# Nanobody design against a ribbon-helix-helix protein

The target is a ribbon-helix-helix domain-containing protein from Hyphomicrobiales.

Target sequence: MTIRKRSVSIAGHRTSFSLEDPFLEELKNLADRRGVSFAALVRTIDAKRPPDTNLSSALRLTVLDDLKARCNAATENATSVPGDAPSQPSGSRSGTSPSS

Starting nanobody, numbered sequentially along the chain: QVQLQESGGGLVQAGGSLRLSCVASGRTISNDAMVWFRQAPGKERKFVAAILLDYARLAESVKGRFTISRDNAKNTVHLQMNSLKPEDTAVYYCHSLETGGGGEYWGKGTQVTVSS

In silico complex, binder last:
Amino acid sequence: MTIRKRSVSIAGHRTSFSLEDPFLEELKNLADRRGVSFAALVRTIDAKRPPDTNLSSALRLTVLDDLKARCNAATENATSVPGDAPSQPSGSRSGTSPSS
Amino acid sequence: QVQLQESGGGLVQAGGSLRLSCVASGRTISNDAMVWFRQAPGKERKFVAAILLDYARLAESVKGRFTISRDNAKNTVHLQMNSLKPEDTAVYYCHSLETGGGGEYWGKGTQVTVSS
């Protein structure tokens, strides 16, 4: 598990935070889904975070809340149900959830 | 071939406890986002809990009663369910999301039935 220190420019000054790679990857994916740069997403989260929450913690919570929101949206559309699609519940390397 | 296998479901009286386990094979899940869903008969599948590394989020309806945890040595995720209610009756599914937009995987589910 690798923790990486990062800096982004916010309103003309640098802001630092540290995230584990799995959180960093999910945060980058979130920025992509919202159509914004990684730095812009961090700026938005920093600006809205509660005063008792440091930036790294706010970023982790944002990732977890995004997972929850994506999961709720998936249940609304009833996609990705076990055994409903031609996915395979066991077996070969081609079997379970191919992405396209 | 990635497989998720749930276990620990069953019949329990209201107020009781159950501990669900989800064991993964075919990949190491220690860096995956692991999620529990549940689906009651005739209802949509609903989010219950998620864990990424050591950080967890729970559905509002189960906060204070359920805890999600992981045991990376056993490639396993657990859902500890306390103070169970008849409304918790559902099939519980384990779900794995590779970070970075990779694949996703589902278990077959385990039935939890809470009688009053």
């Amino acid at each position: 598990m690798t923790i990486r220190k990062r800096s982004v420019s916010i309103a003309g000054h640098r802001t630092s935070f540290s995230l584990e790679d799995p959180f960093l990857e999910e945060l980058k994916n979130l920025a992509d889904r919202r159509g914004v740069s990684f730095a812009a997403l961090v700026r938005t989260i920093d600006a809205k975070r509660p005063p008792d929450t440091n930036l790294s913690s706010a970023l982790r919570l944002t990732v977890l809340d995004d997972l929850k929101a994506r999961c709720n949206a998936a249940t609304e559309n009833a996609t990705s149900v076990p055994g409903d699609a031609p996915s395979q519940p066991s077996g070969s390397r081609s079997g379970t959830s191919p992405s396209s | 071939q990635v497989q998720l296998q749930e276990s620990g479901g069953g019949l329990v009286q209201a107020g009781g406890s159950l501990r669900l386990s989800c064991v993964a094979s075919g990949r190491t899940i220690s860096n995956d986002a692991m999620v529990w869903f549940r689906q009651a008969p005739g209802k949509e599948r609903k989010f219950v809990a998620a864990i990424l590394l050591d950080y967890a989020r729970l559905a509002e309806s189960v906060k204070g009663r359920f805890t999600i945890s992981r045991d990376n040595a056993k490639n396993t995720v657990h859902l500890q369910m306390n103070s169970l209610k008849p409304e918790d009756t559902a099939v519980y599914y384990c779900h794995s999301l590779e970070t970075g937009g990779g694949g996703e995987y589902w278990g077959k589910g385990t039935q939890v039935t809470v009688s009053s």

All structures and binding outcomes here are computational predictions, and none has been measured.

## The CDR2 and CDR3 loops

The first design changes the nanobody's arginine 57 to leucine, in CDR2, and the modelled interaction gets stronger. Arg57 lies against the target's Leu64 and forms a salt bridge with Asp65. Leucine gives up that bridge, keeps Leu64 and adds Lys68, while the nanobody shifts and its Tyr55 gains a hydrogen bond to target Glu20. Nonpolar contact may suit this helix better than a charge pair. Leu57 is carried forward.

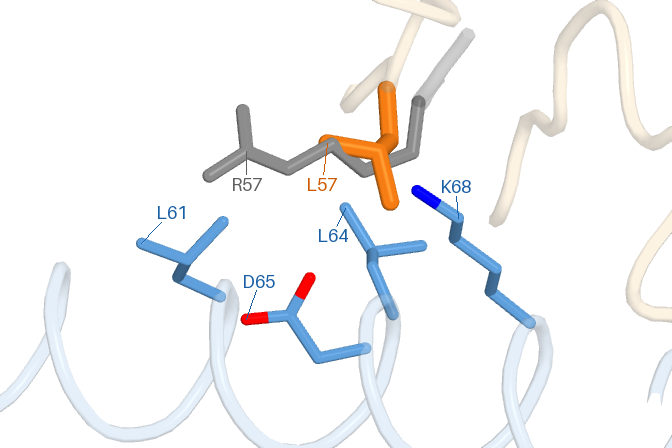
Arginine 57 to leucine beside target Leu64, Asp65 and Lys68, with the old side chain gray, the new one orange and target residues blue. These views use one predicted model apiece and draw its polar contacts as dashes; the text counts only contacts that most of the models share.

Changing glutamate 104 to histidine, in CDR3, has a positive predicted effect and is kept. Neither side chain holds a steady contact here, and the only new feature is a potentially repulsive approach between nanobody Glu44 and target Glu76. The contacts do not explain the gain.

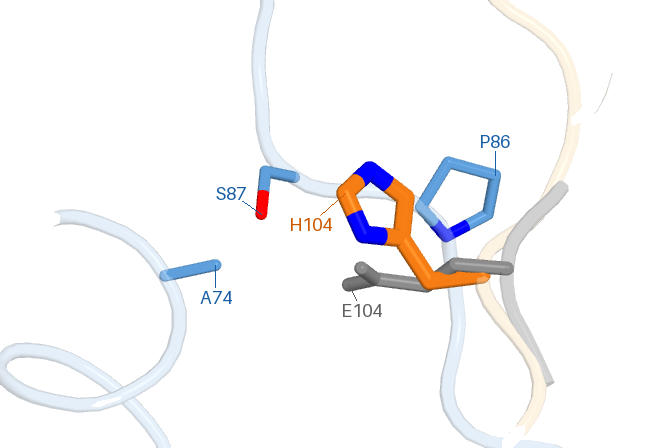
Glutamate 104 to histidine near target Ala74, Pro86 and Ser87, with the old binder laid onto the new pose.

With leucine 52 to phenylalanine, in CDR2, the design outperforms the best design so far in silico. Leucine touches the target's Pro22 and Phe23, whereas the ring also reaches Glu26, Val63 and Leu67, plausibly filling a largely hydrophobic patch between helical segments. The nanobody repositions, adding framework contacts and separating its Glu44 from target Glu76. Phe52 stays.

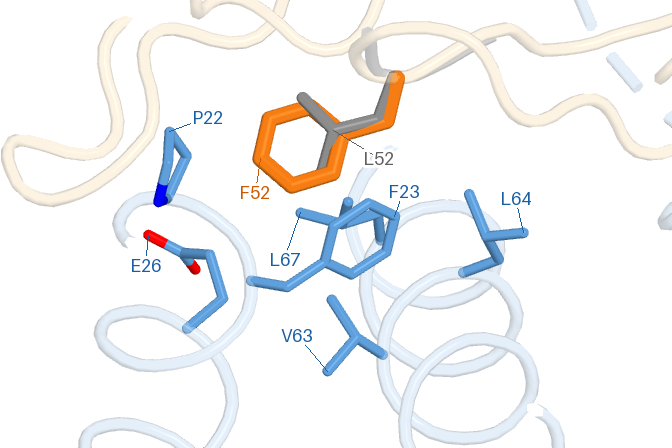
Leucine 52 to phenylalanine among target Pro22, Phe23, Val63 and Leu67, with the old binder laid onto the new pose.

Three CDR2 replacements come together: leucine 53 to isoleucine, leucine 58 to phenylalanine and alanine 59 to tyrosine. The predicted effect is strongly negative, and no reliable complex emerges. Only Leu53 has steady contacts beforehand, with target Met1, Glu20, Pro22 and Phe23. Isoleucine may fit there poorly, but the two new rings could also be responsible.

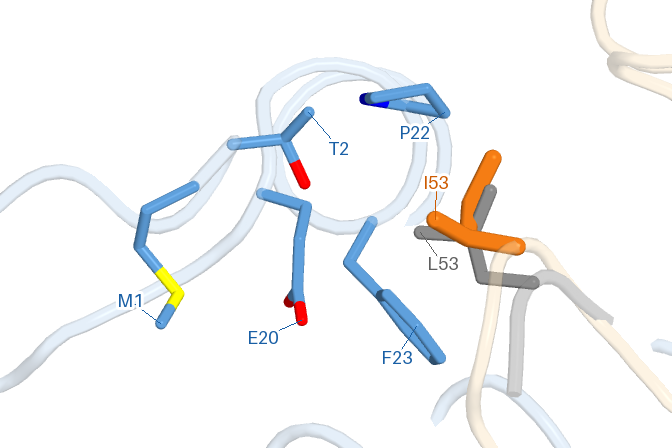
Leucine 53 to isoleucine near target Met1, Glu20, Pro22 and Phe23.

The next design combines asparagine 31 to glycine in CDR1 with glycine 100 to lysine and glycine 101 to threonine in CDR3. The modelled interaction strengthens, and all three are retained. Lys100 trades a backbone hydrogen bond to target Glu26 for a glancing contact with Glu25, while the nanobody's Thr99 now hydrogen-bonds to Glu26. Gly31 and Thr101 make no steady contact. A positive charge may suit these glutamates, though no single replacement can take the credit.

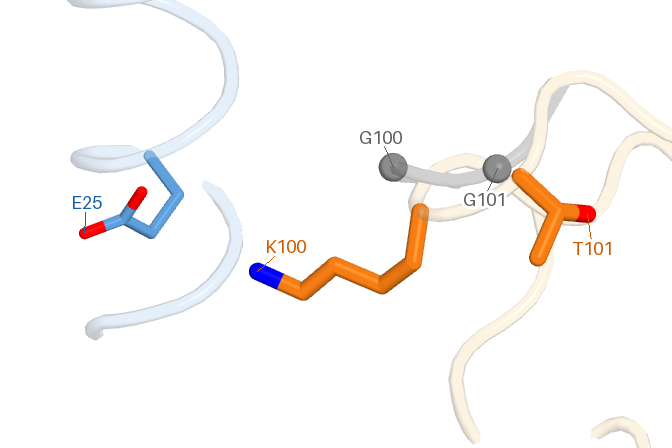
Glycine 100 to lysine and glycine 101 to threonine near target Glu25, with the old binder laid onto the new pose.

Leucine 97 to isoleucine, in CDR3, underperforms by a wide margin in silico. Leucine rests on the target's Arg70 and Cys71, while isoleucine meets Leu67 and Cys71. Nanobody Thr99 loses its hydrogen bond, and framework Phe37 and Trp106 lose target Thr75 and Ala74, respectively. Branching closer to the backbone apparently changes how the whole nanobody sits, so Leu97 stays.

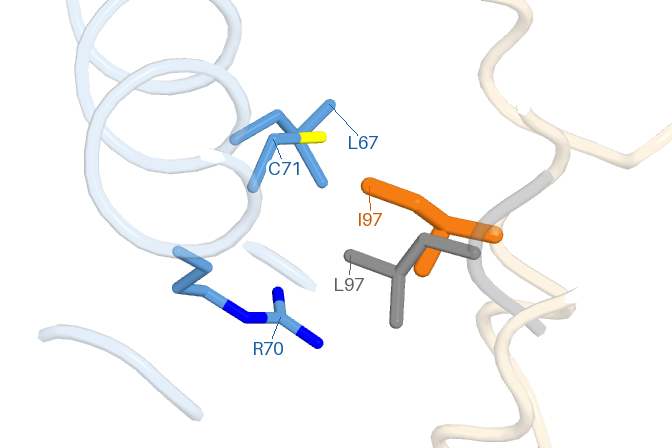
Leucine 97 to isoleucine against target Leu67, Arg70 and Cys71.

## Around the target's Phe23 and Leu67

Combining alanine 33 to phenylalanine (CDR1), aspartate 54 to proline (CDR2) and threonine 99 to histidine weakens the modelled interaction. Alanine touches only target Leu67, and phenylalanine adds Leu64, Lys68 and Cys71. His99 keeps the hydrogen bond to target Glu26, but Pro54 loses Met1. Meanwhile, nanobody Phe52 slides from Glu26 and Val63 toward Leu64, so the added bulk may displace a better fit.

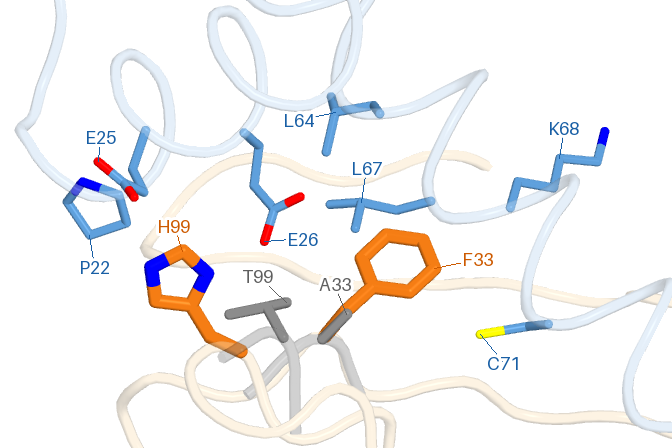
Alanine 33 to phenylalanine and threonine 99 to histidine, with target Pro22, Glu26, Leu67 and Cys71.

Tyrosine 55 to histidine, in CDR2, leaves the modelled interaction about the same. Tyrosine hydrogen-bonds to target Glu20 and Arg60 and lies against Phe23. Histidine keeps the Glu20 bond and still touches Phe23 and Arg60, suggesting that a smaller polar ring does most of the job. Tyr55 is retained.

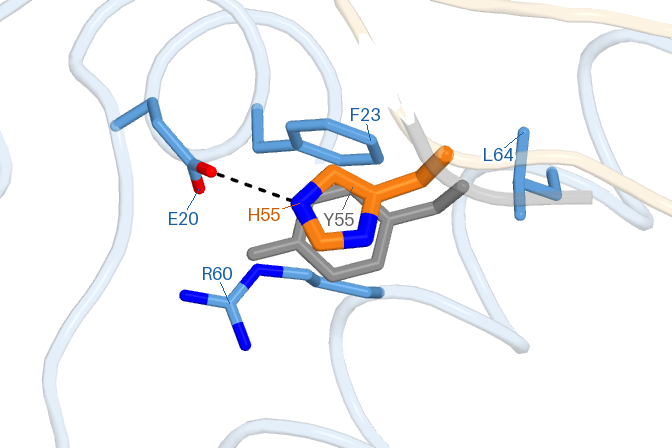
Tyrosine 55 to histidine beside target Glu20, Phe23 and Arg60.

For alanine 33 to leucine alone, the predicted effect is negative. The larger side chain still touches only target Leu67, while the nanobody moves and Phe52 again loses target Val63. Two framework contacts also go. As with phenylalanine, extra volume here seems to push neighbors out of place.

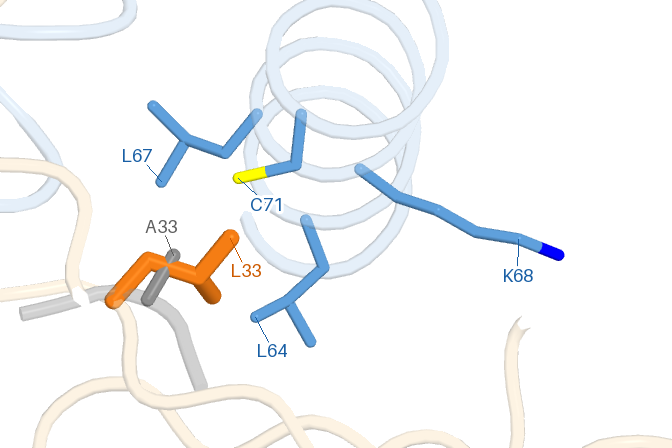
Alanine 33 to leucine near target Leu64, Leu67, Lys68 and Cys71.

A design with tyrosine 55 to leucine, leucine 97 to isoleucine and threonine 99 to glycine greatly underperforms in silico, yielding no trustworthy binding arrangement. The new side chains at 55 and 99 cannot hydrogen-bond to target Glu20, Arg60 or Glu26. Since Ile97 is already costly alone, their share of the loss is unclear.

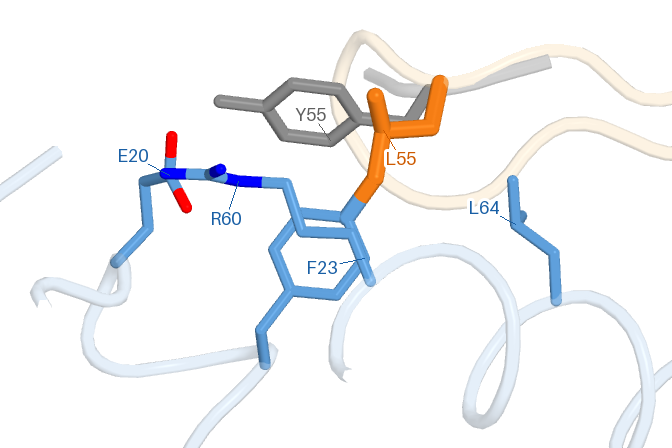
Tyrosine 55 to leucine beside target Glu20, Phe23 and Arg60.

Changing phenylalanine 52 to histidine makes the modelled interaction much weaker, with no dependable placement on the target. Histidine is also a flat ring, but it is smaller and polar, probably a poor match for the target's Phe23, Val63 and Leu67.

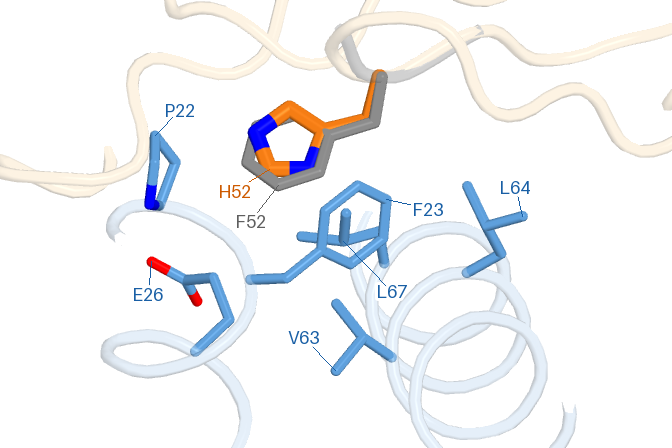
Phenylalanine 52 to histidine among target Phe23, Val63 and Leu67, with the variant laid onto the earlier pose.

## Along the helical face

Leucine 57 to methionine, glycine 102 to tyrosine and histidine 104 to asparagine together have a large negative predicted effect. Met57 keeps target Leu64 and Asp65 but loses Lys68. In CDR3, Tyr102 leans on Arg70, which glycine only brushes. Asn104 merely grazes target Ala74, which His104 now contacts in the best design so far, and nanobody Trp106 loses Ala74 too. Looser packing along this helix may explain the loss.

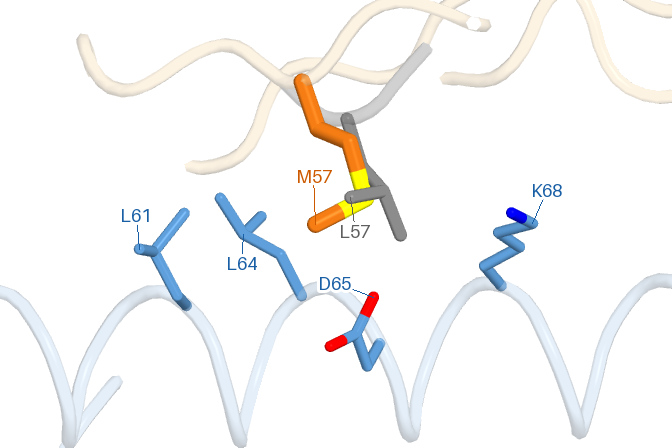
Leucine 57 to methionine near target Leu64, Asp65 and Lys68.

Phenylalanine 52 to histidine returns alongside aspartate 54 to methionine and histidine 95 to isoleucine (CDR3), and the design underperforms heavily in silico. No credible complex forms. Asp54 and His95 ordinarily touch target Met1 and Cys71, respectively, but His52 alone gives the same result, so little can be learned about them.

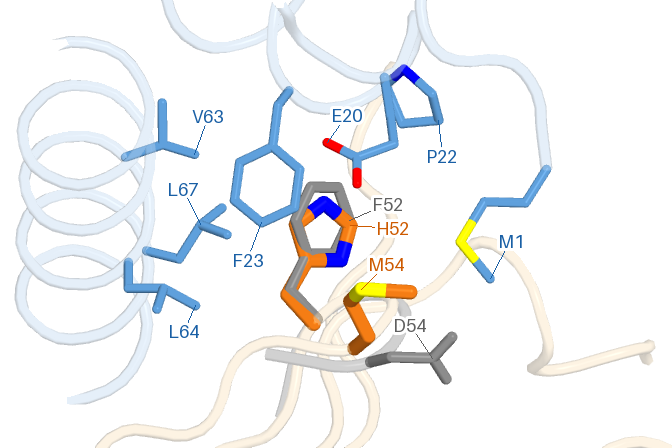
Phenylalanine 52 to histidine and aspartate 54 to methionine near target Met1, Phe23 and Leu67, with the variant laid onto the earlier pose.

The predicted effect of threonine 99 to valine is roughly neutral. Valine has a similar shape and still rests on target Glu26, but lacks the hydroxyl that bonds to it. That hydrogen bond therefore looks dispensable, although Thr99 remains in the best design so far.

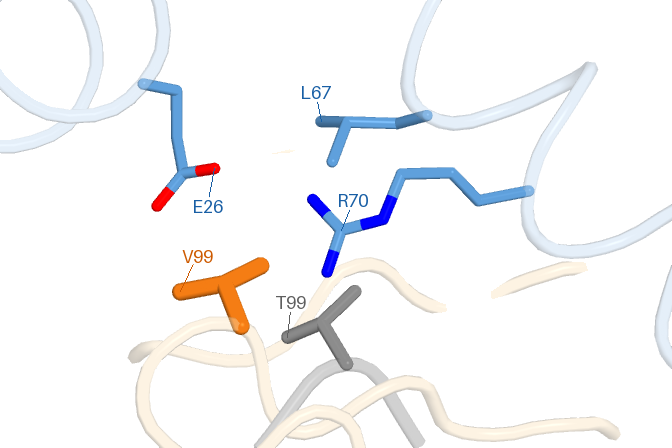
Threonine 99 to valine near target Glu26, Leu67 and Arg70.

## The loops near the target's Pro22

With phenylalanine 52 to leucine, leucine 57 to isoleucine and tyrosine 105 to lysine (CDR3), the modelled interaction weakens sharply. Ile57 keeps leucine's partners, and neither residue at 105 makes steady contact. Leu52 holds target Pro22 and Phe23 but loses Glu26, Val63 and Leu67, making it the likeliest cause. Nanobody Tyr55 also loses its bond to target Glu20.

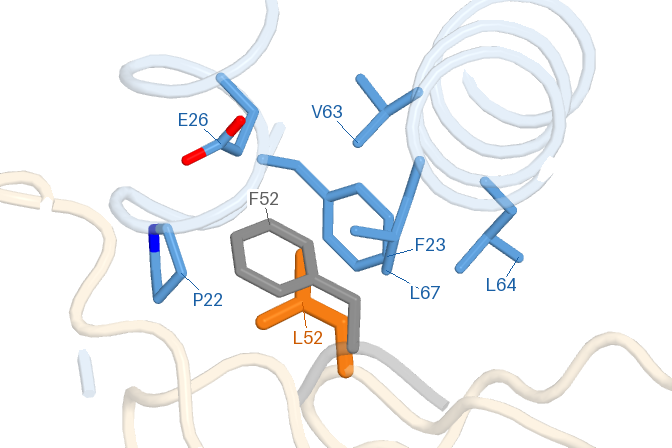
Phenylalanine 52 to leucine among target Pro22, Phe23, Val63 and Leu67.

Another design pairs leucine 53 to tyrosine with threonine 99 to serine and glycine 102 to proline, and the predicted effect is strongly negative. Tyr53 keeps target Pro22 and reaches Met1 but loses Glu20 and Phe23, and Pro102 makes no steady contact. Ser99 hydrogen-bonds to target Glu26 and Asn29, with a backbone bond to Arg70. These bonds may not make up for lost packing or a stiffer loop.

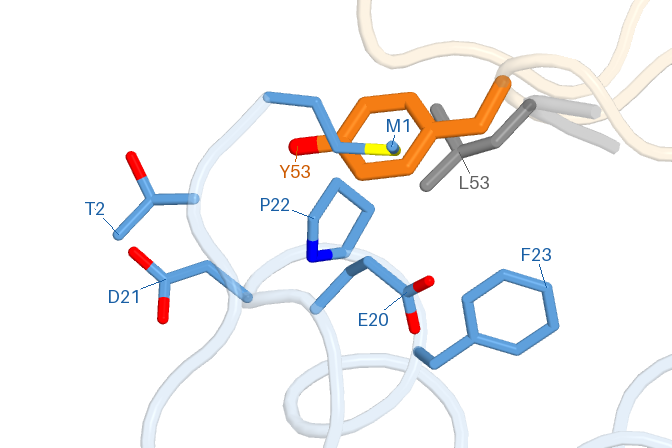
Leucine 53 to tyrosine near target Met1, Glu20, Pro22 and Phe23.

On its own, phenylalanine 52 to leucine substantially underperforms in silico. Its contacts again shrink to target Pro22 and Phe23, and the nanobody's Leu97, Thr99 and Trp106 each lose an interaction. This replacement is enough for a large loss, suggesting that the ring helps seat the rest of the interface.

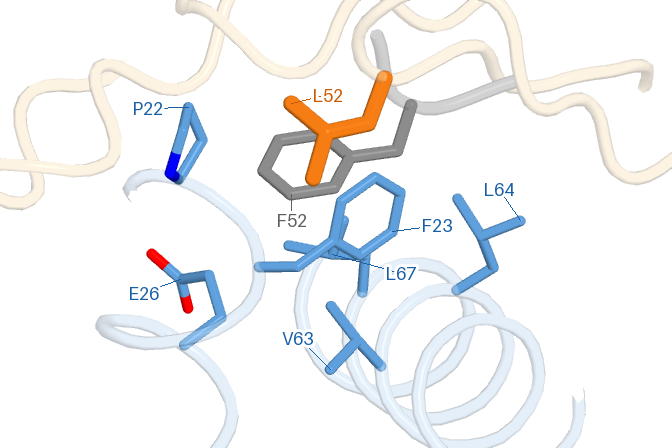
Phenylalanine 52 to leucine alone, among target Pro22, Phe23, Val63 and Leu67.

## What the target wants

The best design overall carries Gly31, Phe52, Leu57, Lys100, Thr101 and His104. It far outperforms the starting nanobody in silico, with a confidently predicted interface.

Final sequence: QVQLQESGGGLVQAGGSLRLSCVASGRTISGDAMVWFRQAPGKERKFVAAIFLDYALLAESVKGRFTISRDNAKNTVHLQMNSLKPEDTAVYYCHSLETKTGGHYWGKGTQVTVSS

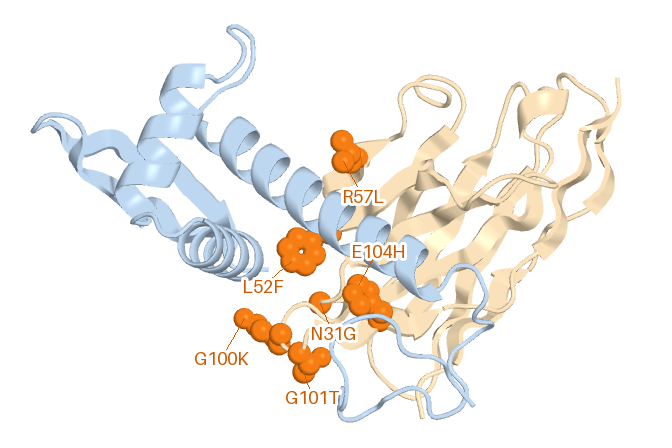
The final complex, with the target pale blue, the nanobody pale orange and side chains that differ from the start as orange spheres.

The predictions favor a nonpolar aromatic ring at nanobody position 52, spanning the target's Pro22, Phe23, Val63 and Leu67. They also favor leucine at 57 against target Leu64 and Lys68, leucine at 97 against Arg70 and Cys71, and a small residue at 33 beside Leu67. Nanobody Leu53 covers target Pro22 and Phe23, though it is never varied alone, while framework Phe37, Arg45, Phe47 and Trp106 line the helix from Lys68 to Ala78.

The polar positions look more forgiving: tyrosine or histidine serves at 55, and threonine or valine at 99. Histidine is preferred to glutamate at 104 for unclear reasons, and Gly31, Lys100 and Thr101 are supported only as a group. The predictions argue against histidine or leucine at 52, isoleucine at 97 and bulk at 33, and against adding contacts at the expense of well-fitted hydrophobic packing.